# Nanobody mutations against an HPt domain-containing protein

The target is an HPt domain-containing protein from Pseudomonadota.

Target sequence: MSESSINRKRSDFCNLEYLLVNLGRNQAAAERLIHLFLEGAPTLCARLETAAAQGDLPALKDALHDIRSSCVLFSGHRCLDQARKIEELVREQLLEASSGKAAPNWPSMSAPLILCIQCMATELADFLSDREG

Starting nanobody, numbered sequentially along the chain: QVQLQESGGGLVQAGGSLRLSCAAAGRTDDVLAMGWFRQAPGKEREFVGTMLRSTSFTYYADSVKGRFIISRDNAKNTVYLQMNSLKPEDTAVYYCAAGRRISRNDESYAYWGQGTQVTVSS

In silico complex, binder last:
Amino acid sequence: MSESSINRKRSDFCNLEYLLVNLGRNQAAAERLIHLFLEGAPTLCARLETAAAQGDLPALKDALHDIRSSCVLFSGHRCLDQARKIEELVREQLLEASSGKAAPNWPSMSAPLILCIQCMATELADFLSDREG
Amino acid sequence: QVQLQESGGGLVQAGGSLRLSCAAAGRTDDVLAMGWFRQAPGKEREFVGTMLRSTSFTYYADSVKGRFIISRDNAKNTVYLQMNSLKPEDTAVYYCAAGRRISRNDESYAYWGQGTQVTVSS
């Protein structure tokens, strides 16, 4: 019952070529990085979810920074674009806090990003399964 | 926009240890990776190691692997290079660098410190 048995193609959630070039094509280093991301991703998503539920702008900013770092690392342009959109709204809310404007619905905005990160994680796990060694 | 300052360099006997620090100040929102490079007199600048700010991931040049350890203190916005089992060949000016991606290539790092001298004597 492996995700690889569904033959799920790499769709657009990550691309490892740029990472490999930047690491001198050291595949073991790239795989270590993928493992660290997969181990940490549930905690990262929980940080975003909790910060969003609490309306905690500094915590949102911190979680989004770490999410953006992962997106850049794995060339996850879809997830990167979503993270940047939310980051911009957080920045605007911080600058306009005294204006009386209603805050965005952070949970509603964050949920698609959490799903995107989970899709990226699935694709990265498939890369590891394909590389027996 | 980002200022990096190395410290902790000095003279040390072969086999000894030294810890370098790199403090970052300014707008660090787009700094996603920190790197250490070194340059010996008359040689090209060479990669030592790099670390992501968001995870414990590190990646080292083969010449220092197992002897050097990069760590960080996010509260102080500081990255460290612990250098153990030092050799005369490690003598160089050590530079801290900051960039938007993890890389062994110095061209990927937009911000650089002024360097700190490490001299390892026999």
């Amino acid at each position: 019952m492996s995700e690889s048995s569904i033959n799920r193609k790499r769709s657009d959630f990550c691309n490892l070529e740029y990472l490999l070039v930047n690491l001198g094509r050291n595949q073991a280093a790239a795989e270590r990085l993928i493992h660290l991301f997969l181990e940490g991703a549930p905690t990262l998503c929980a940080r975003l979810e909790t910060a969003a539920a609490q309306g905690d702008l500094p915590a949102l900013k911190d979680a989004l920074h770490d999410i953006r770092s992962s997106c850049v690392l794995f060339s996850g342009h879809r997830c990167l674009d979503q993270a940047r959109k939310i980051e911009e709204l957080v920045r605007e809310q911080l600058l306009e806090a005294s204006s009386g404007k209603a805050a965005p619905n952070w949970p509603s905005m964050s949920a698609p990003l959490i799903l995107c990160i989970q899709c990226m994680a699935t694709e990265l796990a498939d890369f590891l399964s394909d590389r027996e060694g | 926009q980002v200022q990096l300052q190395e410290s902790g360099g000095g003279l040390v006997q072969a086999g000894g240890s030294l810890r370098l620090s790199c403090a970052a100040a300014g707008r660090t929102d787009d700094v996603l990776a920190m790197g250490w490079f070194r340059q010996a007199p008359g040689k090209e600048r060479e990669f030592v190691g790099t670390m992501l700010r968001s995870t414990s991931f590190t990646y080292y040049a083969d010449s220092v692997k197992g002897r050097f350890i990069i760590s960080r203190d996010n509260a102080k916005n500081t990255v460290y290079l612990q250098m153990n089992s030092l050799k005369p060949e490690d003598t160089a000016v050590y530079y801290c660098a900051a960039g938007r991606r993890i890389s062994r290539n110095d061209e990927s790092y937009a911000y650089w410190g002024q360097g700190t001298q490490v001299t390892v004597s026999s």

All structures and mutation effects here are computed predictions, not measurements.

## Round 1: R53L + F57A

In short, the prediction for R53L + F57A is far worse than for the starting nanobody, which remains the baseline. Binder F57, in CDR2, lies against the helical target residues A29, R32, L33 and L36, whereas binder R53 has no consistent partner. The variant cannot be placed reliably on the target. Loss of the large hydrophobic ring is the likelier cause, although the two mutations are not separated.

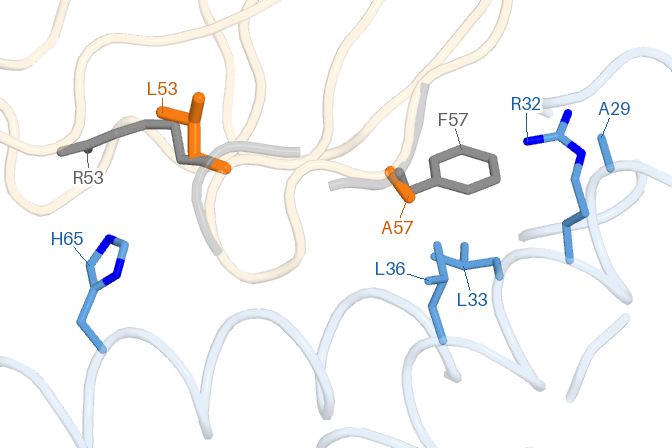
F57A and R53L overlaid on the baseline pose, with old side chains in gray, new ones in orange, and target A29, R32, L33, L36 and H65 in blue. Throughout, dashed lines are the polar contacts of just the one model drawn; the discussion ignores those that don't recur across predictions.

## Round 2: R53Q + S103L

R53Q + S103L in the binder is predicted to weaken binding greatly, and is not kept. The small, polar S103 of CDR3 rests against target N22. Leucine may be too bulky there, but the variant has no dependable pose in which to check this, and R53Q may contribute.

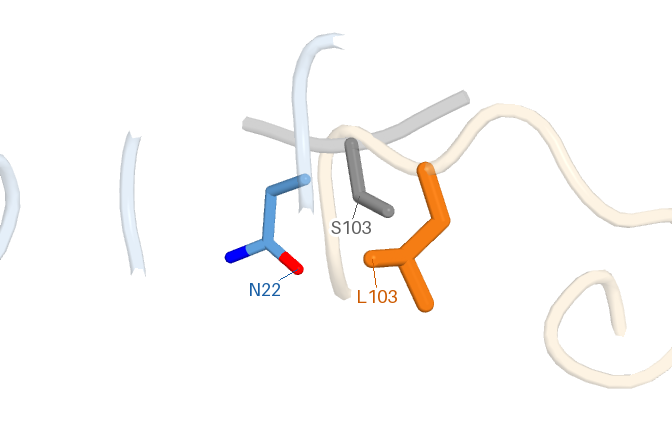
Binder S103L beside target N22.

## Round 3: V31I + Y59G + S103A

V31I + Y59G + S103A is expected to impair binding severely, so the baseline stands. Binder Y59 hydrogen-bonds to the backbone of target L23 and lies against L23, N26 and A29, while binder V31 only grazes target H65. No convincing complex emerges for the variant. Glycine removes both ring and hydroxyl, making Y59G the main suspect, though S103A also alters a side chain that meets target N22.

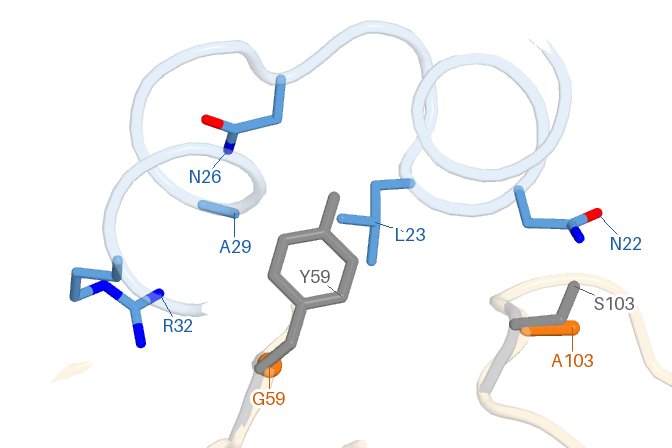
Y59G and S103A overlaid on the baseline pose, with target N22, L23, N26, A29 and R32.

## Round 4: D29N

In a word, the predicted effect of D29N is neutral, and the baseline keeps D29. This CDR1 aspartate forms a salt bridge with target K61 and a backbone hydrogen bond to H65. Asparagine loses the salt bridge but retains the hydrogen bond, and binder R100 now approaches the like-charged target R68. The salt bridge appears dispensable.

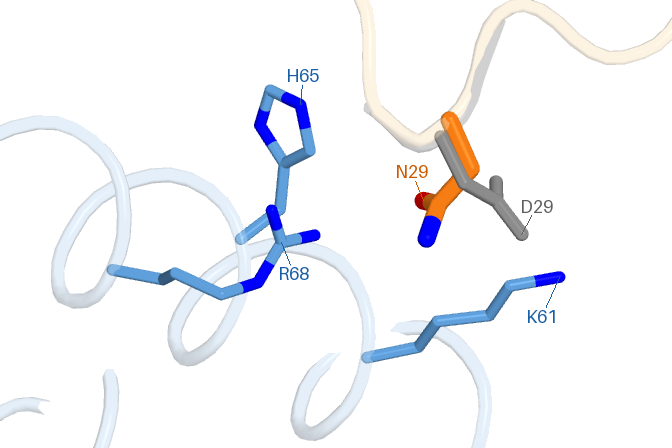
Binder D29N with target K61, H65 and R68.

## Round 5: R53K + Y59G + R100Y

R53K + Y59G + R100Y in the binder sharply weakens modelled binding and is discarded. Replacing binder R100 could relieve repulsion from nearby target R84, and R53K preserves a positive charge. However, the ring at position 59 is again missing, and again the pose is uncertain. This points toward Y59G without isolating it.

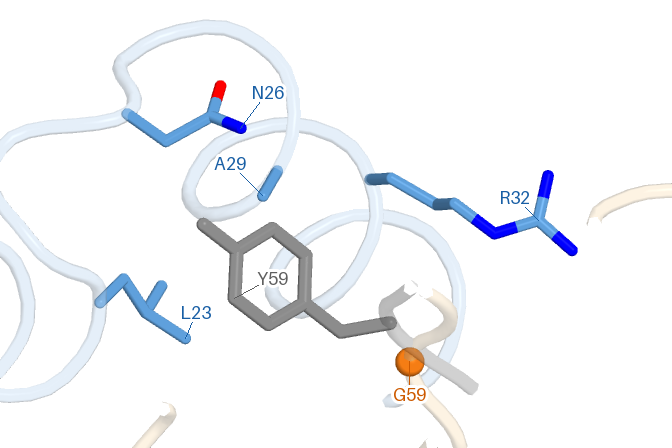
Binder Y59G with target L23, N26, A29 and R32.

## Round 6: S56G + R101K + D106P

S56G + R101K + D106P is predicted to impair binding heavily, leaving the baseline unchanged. Binder R101 lies against target Y18 and hydrogen-bonds to it. Binder S56 merely brushes target L36, and D106 makes no lasting contact. The variant has no clear binding mode. Lysine may not reproduce the Y18 interaction, or glycine and proline may disturb the shapes of their loops.

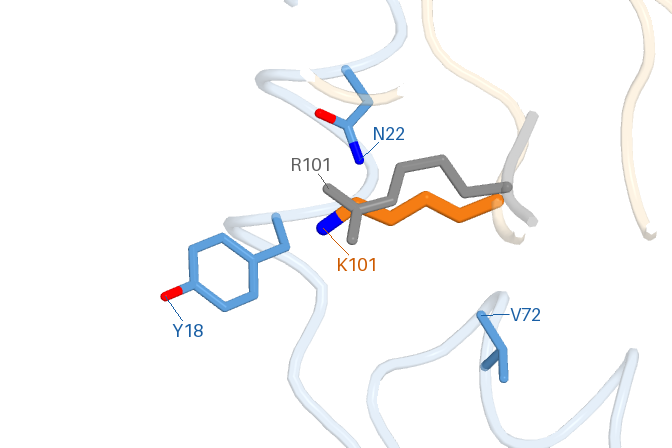
Binder R101K with target Y18, N22 and V72.

## Round 7: L32H + F57L

Put briefly, L32H + F57L is computed to be far worse, and it is dropped. Binder L32, in CDR1, sits against target H65, S69 and V72, while binder F57 covers the patch around target L33. Histidine brings polarity to the first site, and leucine offers less surface at the second. Either could explain why the variant finds no reliable placement.

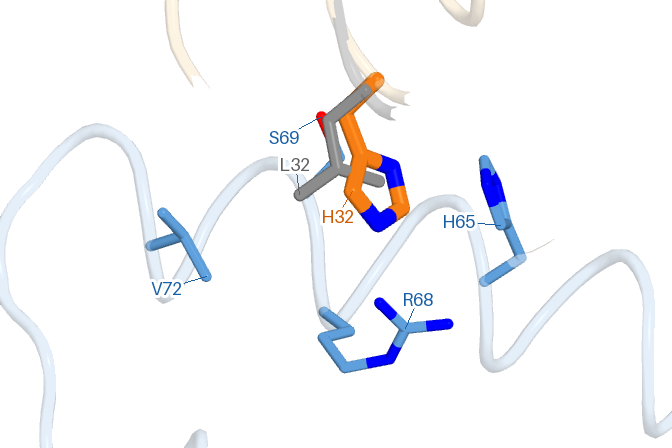
L32H overlaid on the baseline pose, with target H65, R68, S69 and V72.

## Round 8: R101L + S103F

R101L + S103F in the binder greatly weakens predicted binding, and neither mutation is retained. Leucine cannot make a side-chain hydrogen bond to target Y18, and phenylalanine may crowd target N22 where serine fits. Both explanations rest on the baseline structure, because the variant's pose is unresolved.

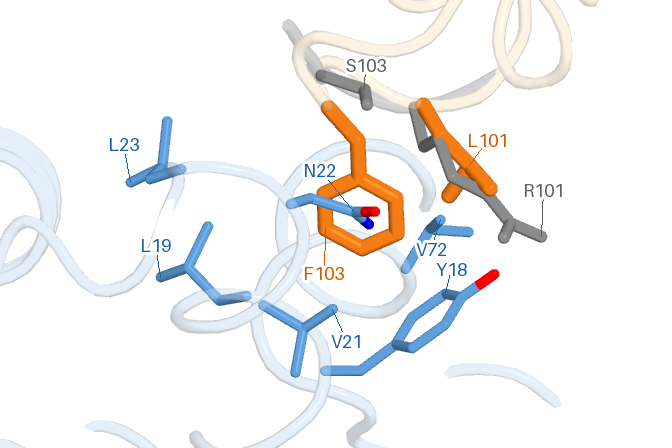
R101L and S103F overlaid on the baseline pose, with target residues including Y18, N22 and L23.

## Round 9: L32E + R53L + I102Y

L32E + R53L + I102Y is expected to impair binding severely and is set aside. It yields no trustworthy complex. Glutamate would put a charge beside hydrophobic target V72, and tyrosine adds bulk where binder I102 lightly touches target L19, N22 and L73. Either seems a likelier cause than replacing binder R53, which has no stable contact.

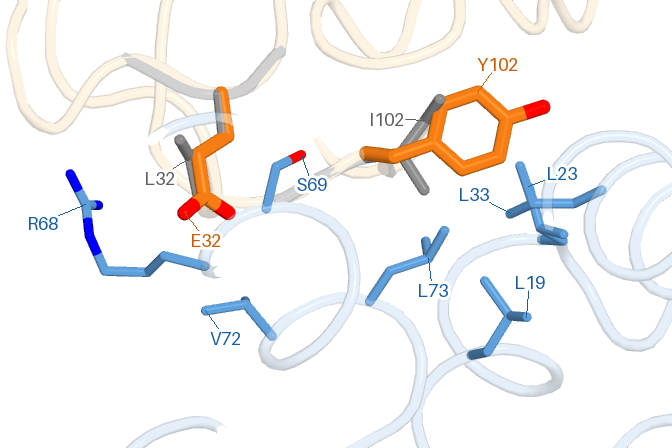
I102Y and L32E overlaid on the baseline pose, with target residues including L19, S69, V72 and L73.

## Round 10: L52G + N105D

The computed verdict on L52G + N105D is much worse, so the baseline holds. Binder L52 only skims target L33 and L73, as binder N105 does target N22. Such marginal contacts do not explain why the variant lacks a well-defined pose. Glycine might loosen CDR2, or the new charge might unsettle CDR3.

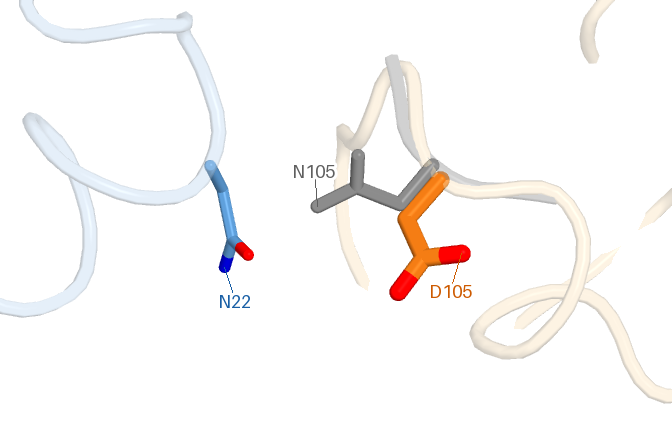
N105D overlaid on the baseline pose, beside target N22.

## Round 11: Y59W

Y59W in the binder is predicted to weaken binding greatly on its own, and Y59 stays. Tryptophan is aromatic, but it is larger than tyrosine and lacks the hydroxyl suited to bonding with the backbone of target L23. The variant cannot be positioned with confidence. Together with the glycine variants, this suggests that the site formed by target L23, N26 and A29 favors tyrosine's particular size and hydrogen-bond geometry.

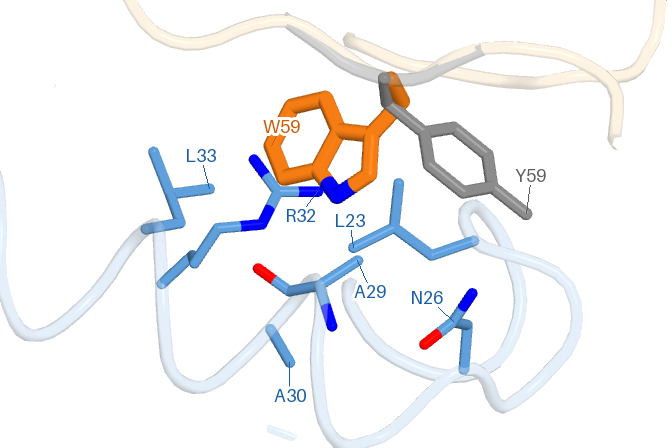
Y59W overlaid on the baseline pose, with target residues including L23, N26 and A29.

## Round 12: R101D

R101D is expected to improve binding greatly and becomes the baseline. Like arginine, aspartate lies against target Y18 and hydrogen-bonds to it. Elsewhere, binder L52 now settles onto target L73. The unchanged contact types at position 101 do not explain so large a gain. A shorter side chain may let the nanobody seat more closely, or its negative charge may balance an arginine-rich CDR3.

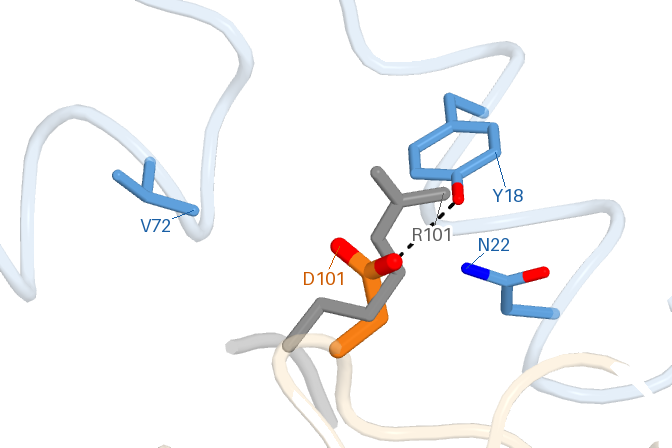
Binder R101D with target Y18, N22 and V72.

## Round 13: L32S + D101R

In a word, the prediction for L32S + D101R is worse, and the R101D baseline is retained. Binder position 32 trades hydrophobic contact with target V72 for a hydrogen bond to S69. The restored R101 lies against target V72 instead of Y18, and binder L52 loses its packing against target L73. New backbone hydrogen bonds, from binder D29 to target R68 and from binder V31 to target H65, apparently do not compensate. Undoing R101D plausibly contributes, so the serine's own effect is unclear.

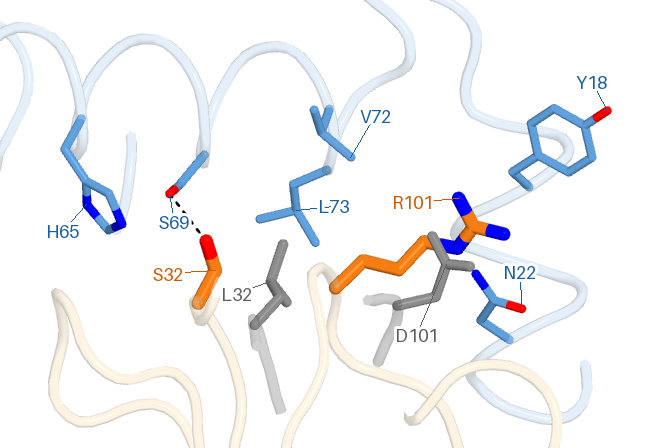
Binder D101R and L32S with target residues including Y18, S69 and V72.

## Round 14: F57M + N105Y + S108A

F57M + N105Y + S108A in the binder strongly weakens modelled binding and is not adopted. Methionine reaches the same target residues as phenylalanine: A29, R32, L33 and L36. Binder Y105 now rests on target N22, while A108 loses serine's faint contact with it. These contacts give no clear reason for the drop, although a flexible methionine may cover the helical patch less well than a rigid ring.

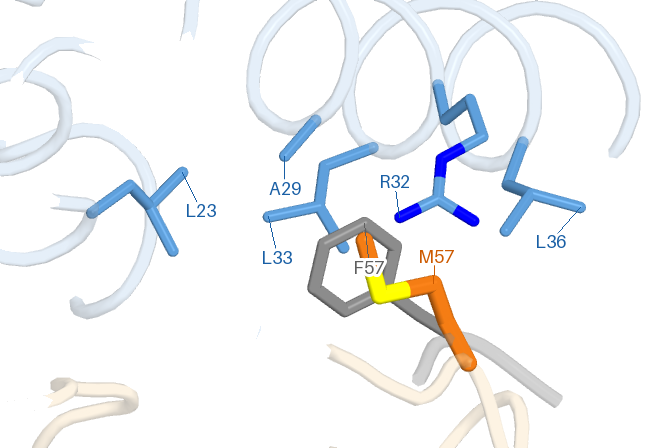
Binder F57M with target L23, A29, R32, L33 and L36.

## Round 15: L32F + I102L

L32F + I102L is predicted to improve binding greatly, and both mutations join R101D in the baseline. Binder L32 in the preceding baseline packs only against target V72, whereas F32 spans H65, R68, S69 and V72. Binder L102 keeps isoleucine's contact with target L73. Elsewhere, binder D29 gains a backbone hydrogen bond to target R68, binder S54 recovers its original hydrogen bond to target S69, and binder R100 meets target V72. The ring's broader coverage is a plausible explanation, but I102L may share the credit.

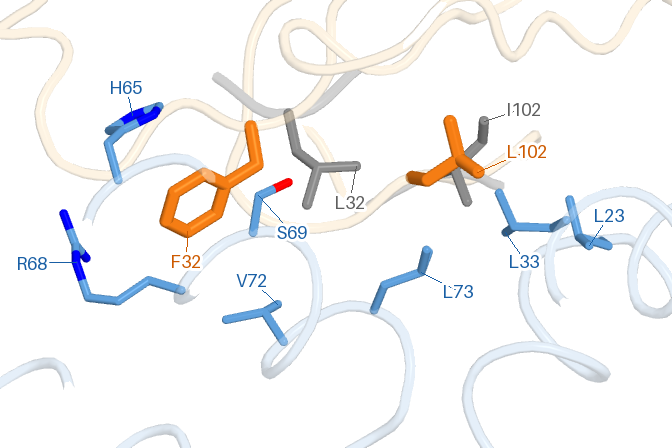
Binder L32F and I102L with target residues including H65, R68, S69, V72 and L73.

## Round 16: R53L + T55L + S108T

Summed up in a word, the prediction for R53L + T55L + S108T is better, and all three are carried forward. Binder T55 only grazes target L36, but L55 lies against both L36 and F37, extending the hydrophobic contact beside binder F57. Binder L53 loses arginine's slight touch on target H65, and T108 just brushes target Y18 and N22. T55L offers the clearest structural rationale, though it is not tested alone. R53L is tolerated here, which suggests that its companion mutations drive the losses in rounds 1 and 9.

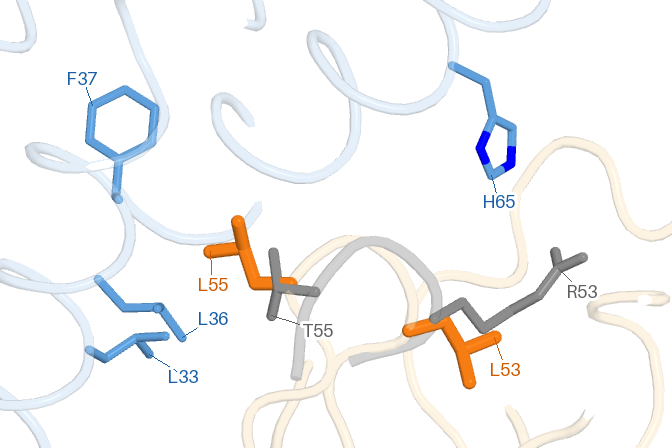
Binder T55L and R53L with target L33, L36, F37 and H65.

## Final design: L32F + R53L + T55L + R101D + I102L + S108T

The round 16 design is the best overall, with a confidently modelled interface and far better predicted binding than the starting nanobody.

Final sequence: QVQLQESGGGLVQAGGSLRLSCAAAGRTDDVFAMGWFRQAPGKEREFVGTMLLSLSFTYYADSVKGRFIISRDNAKNTVYLQMNSLKPEDTAVYYCAAGRDLSRNDETYAYWGQGTQVTVSS

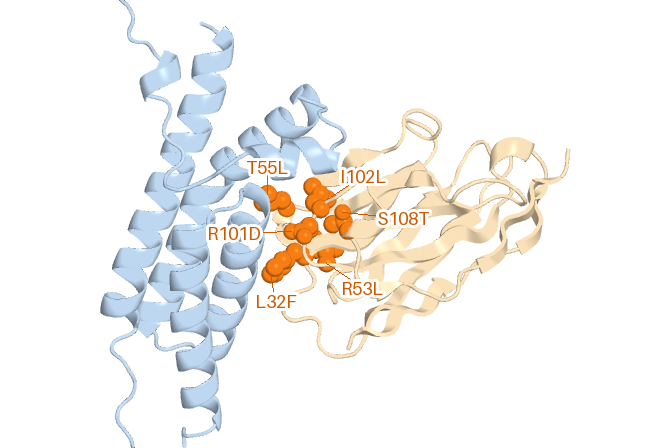
The whole final complex, with the target in pale blue, the binder in pale orange, and side chains that differ from the start as orange spheres.

## What the predictions favor

The predictions favor hydrophobic coverage of the target's helices. Binder F57 and L55 cover the patch of target A29, R32, L33, L36 and F37, binder F32 lies across target H65, R68, S69 and V72, and binder L52 and L102 meet target L73.

Among polar contacts, single mutations support tyrosine at binder position 59, bonded to the target L23 backbone and in the final design also to N26, and aspartate over arginine at 101, facing target Y18. A small serine at binder 103 appears to suit target N22, beside the backbone hydrogen bond that binder R104 makes with it. The salt bridge from binder D30 to target R68 is present but untested, while that from binder D29 to target K61 seems unnecessary.

Tryptophan at binder position 59 is disfavored. With less certainty, because the mutations come in combination, the predictions also argue against glycine at 52 or 59, loss of the ring at 57, polar or charged residues at 32, and bulky residues at 103.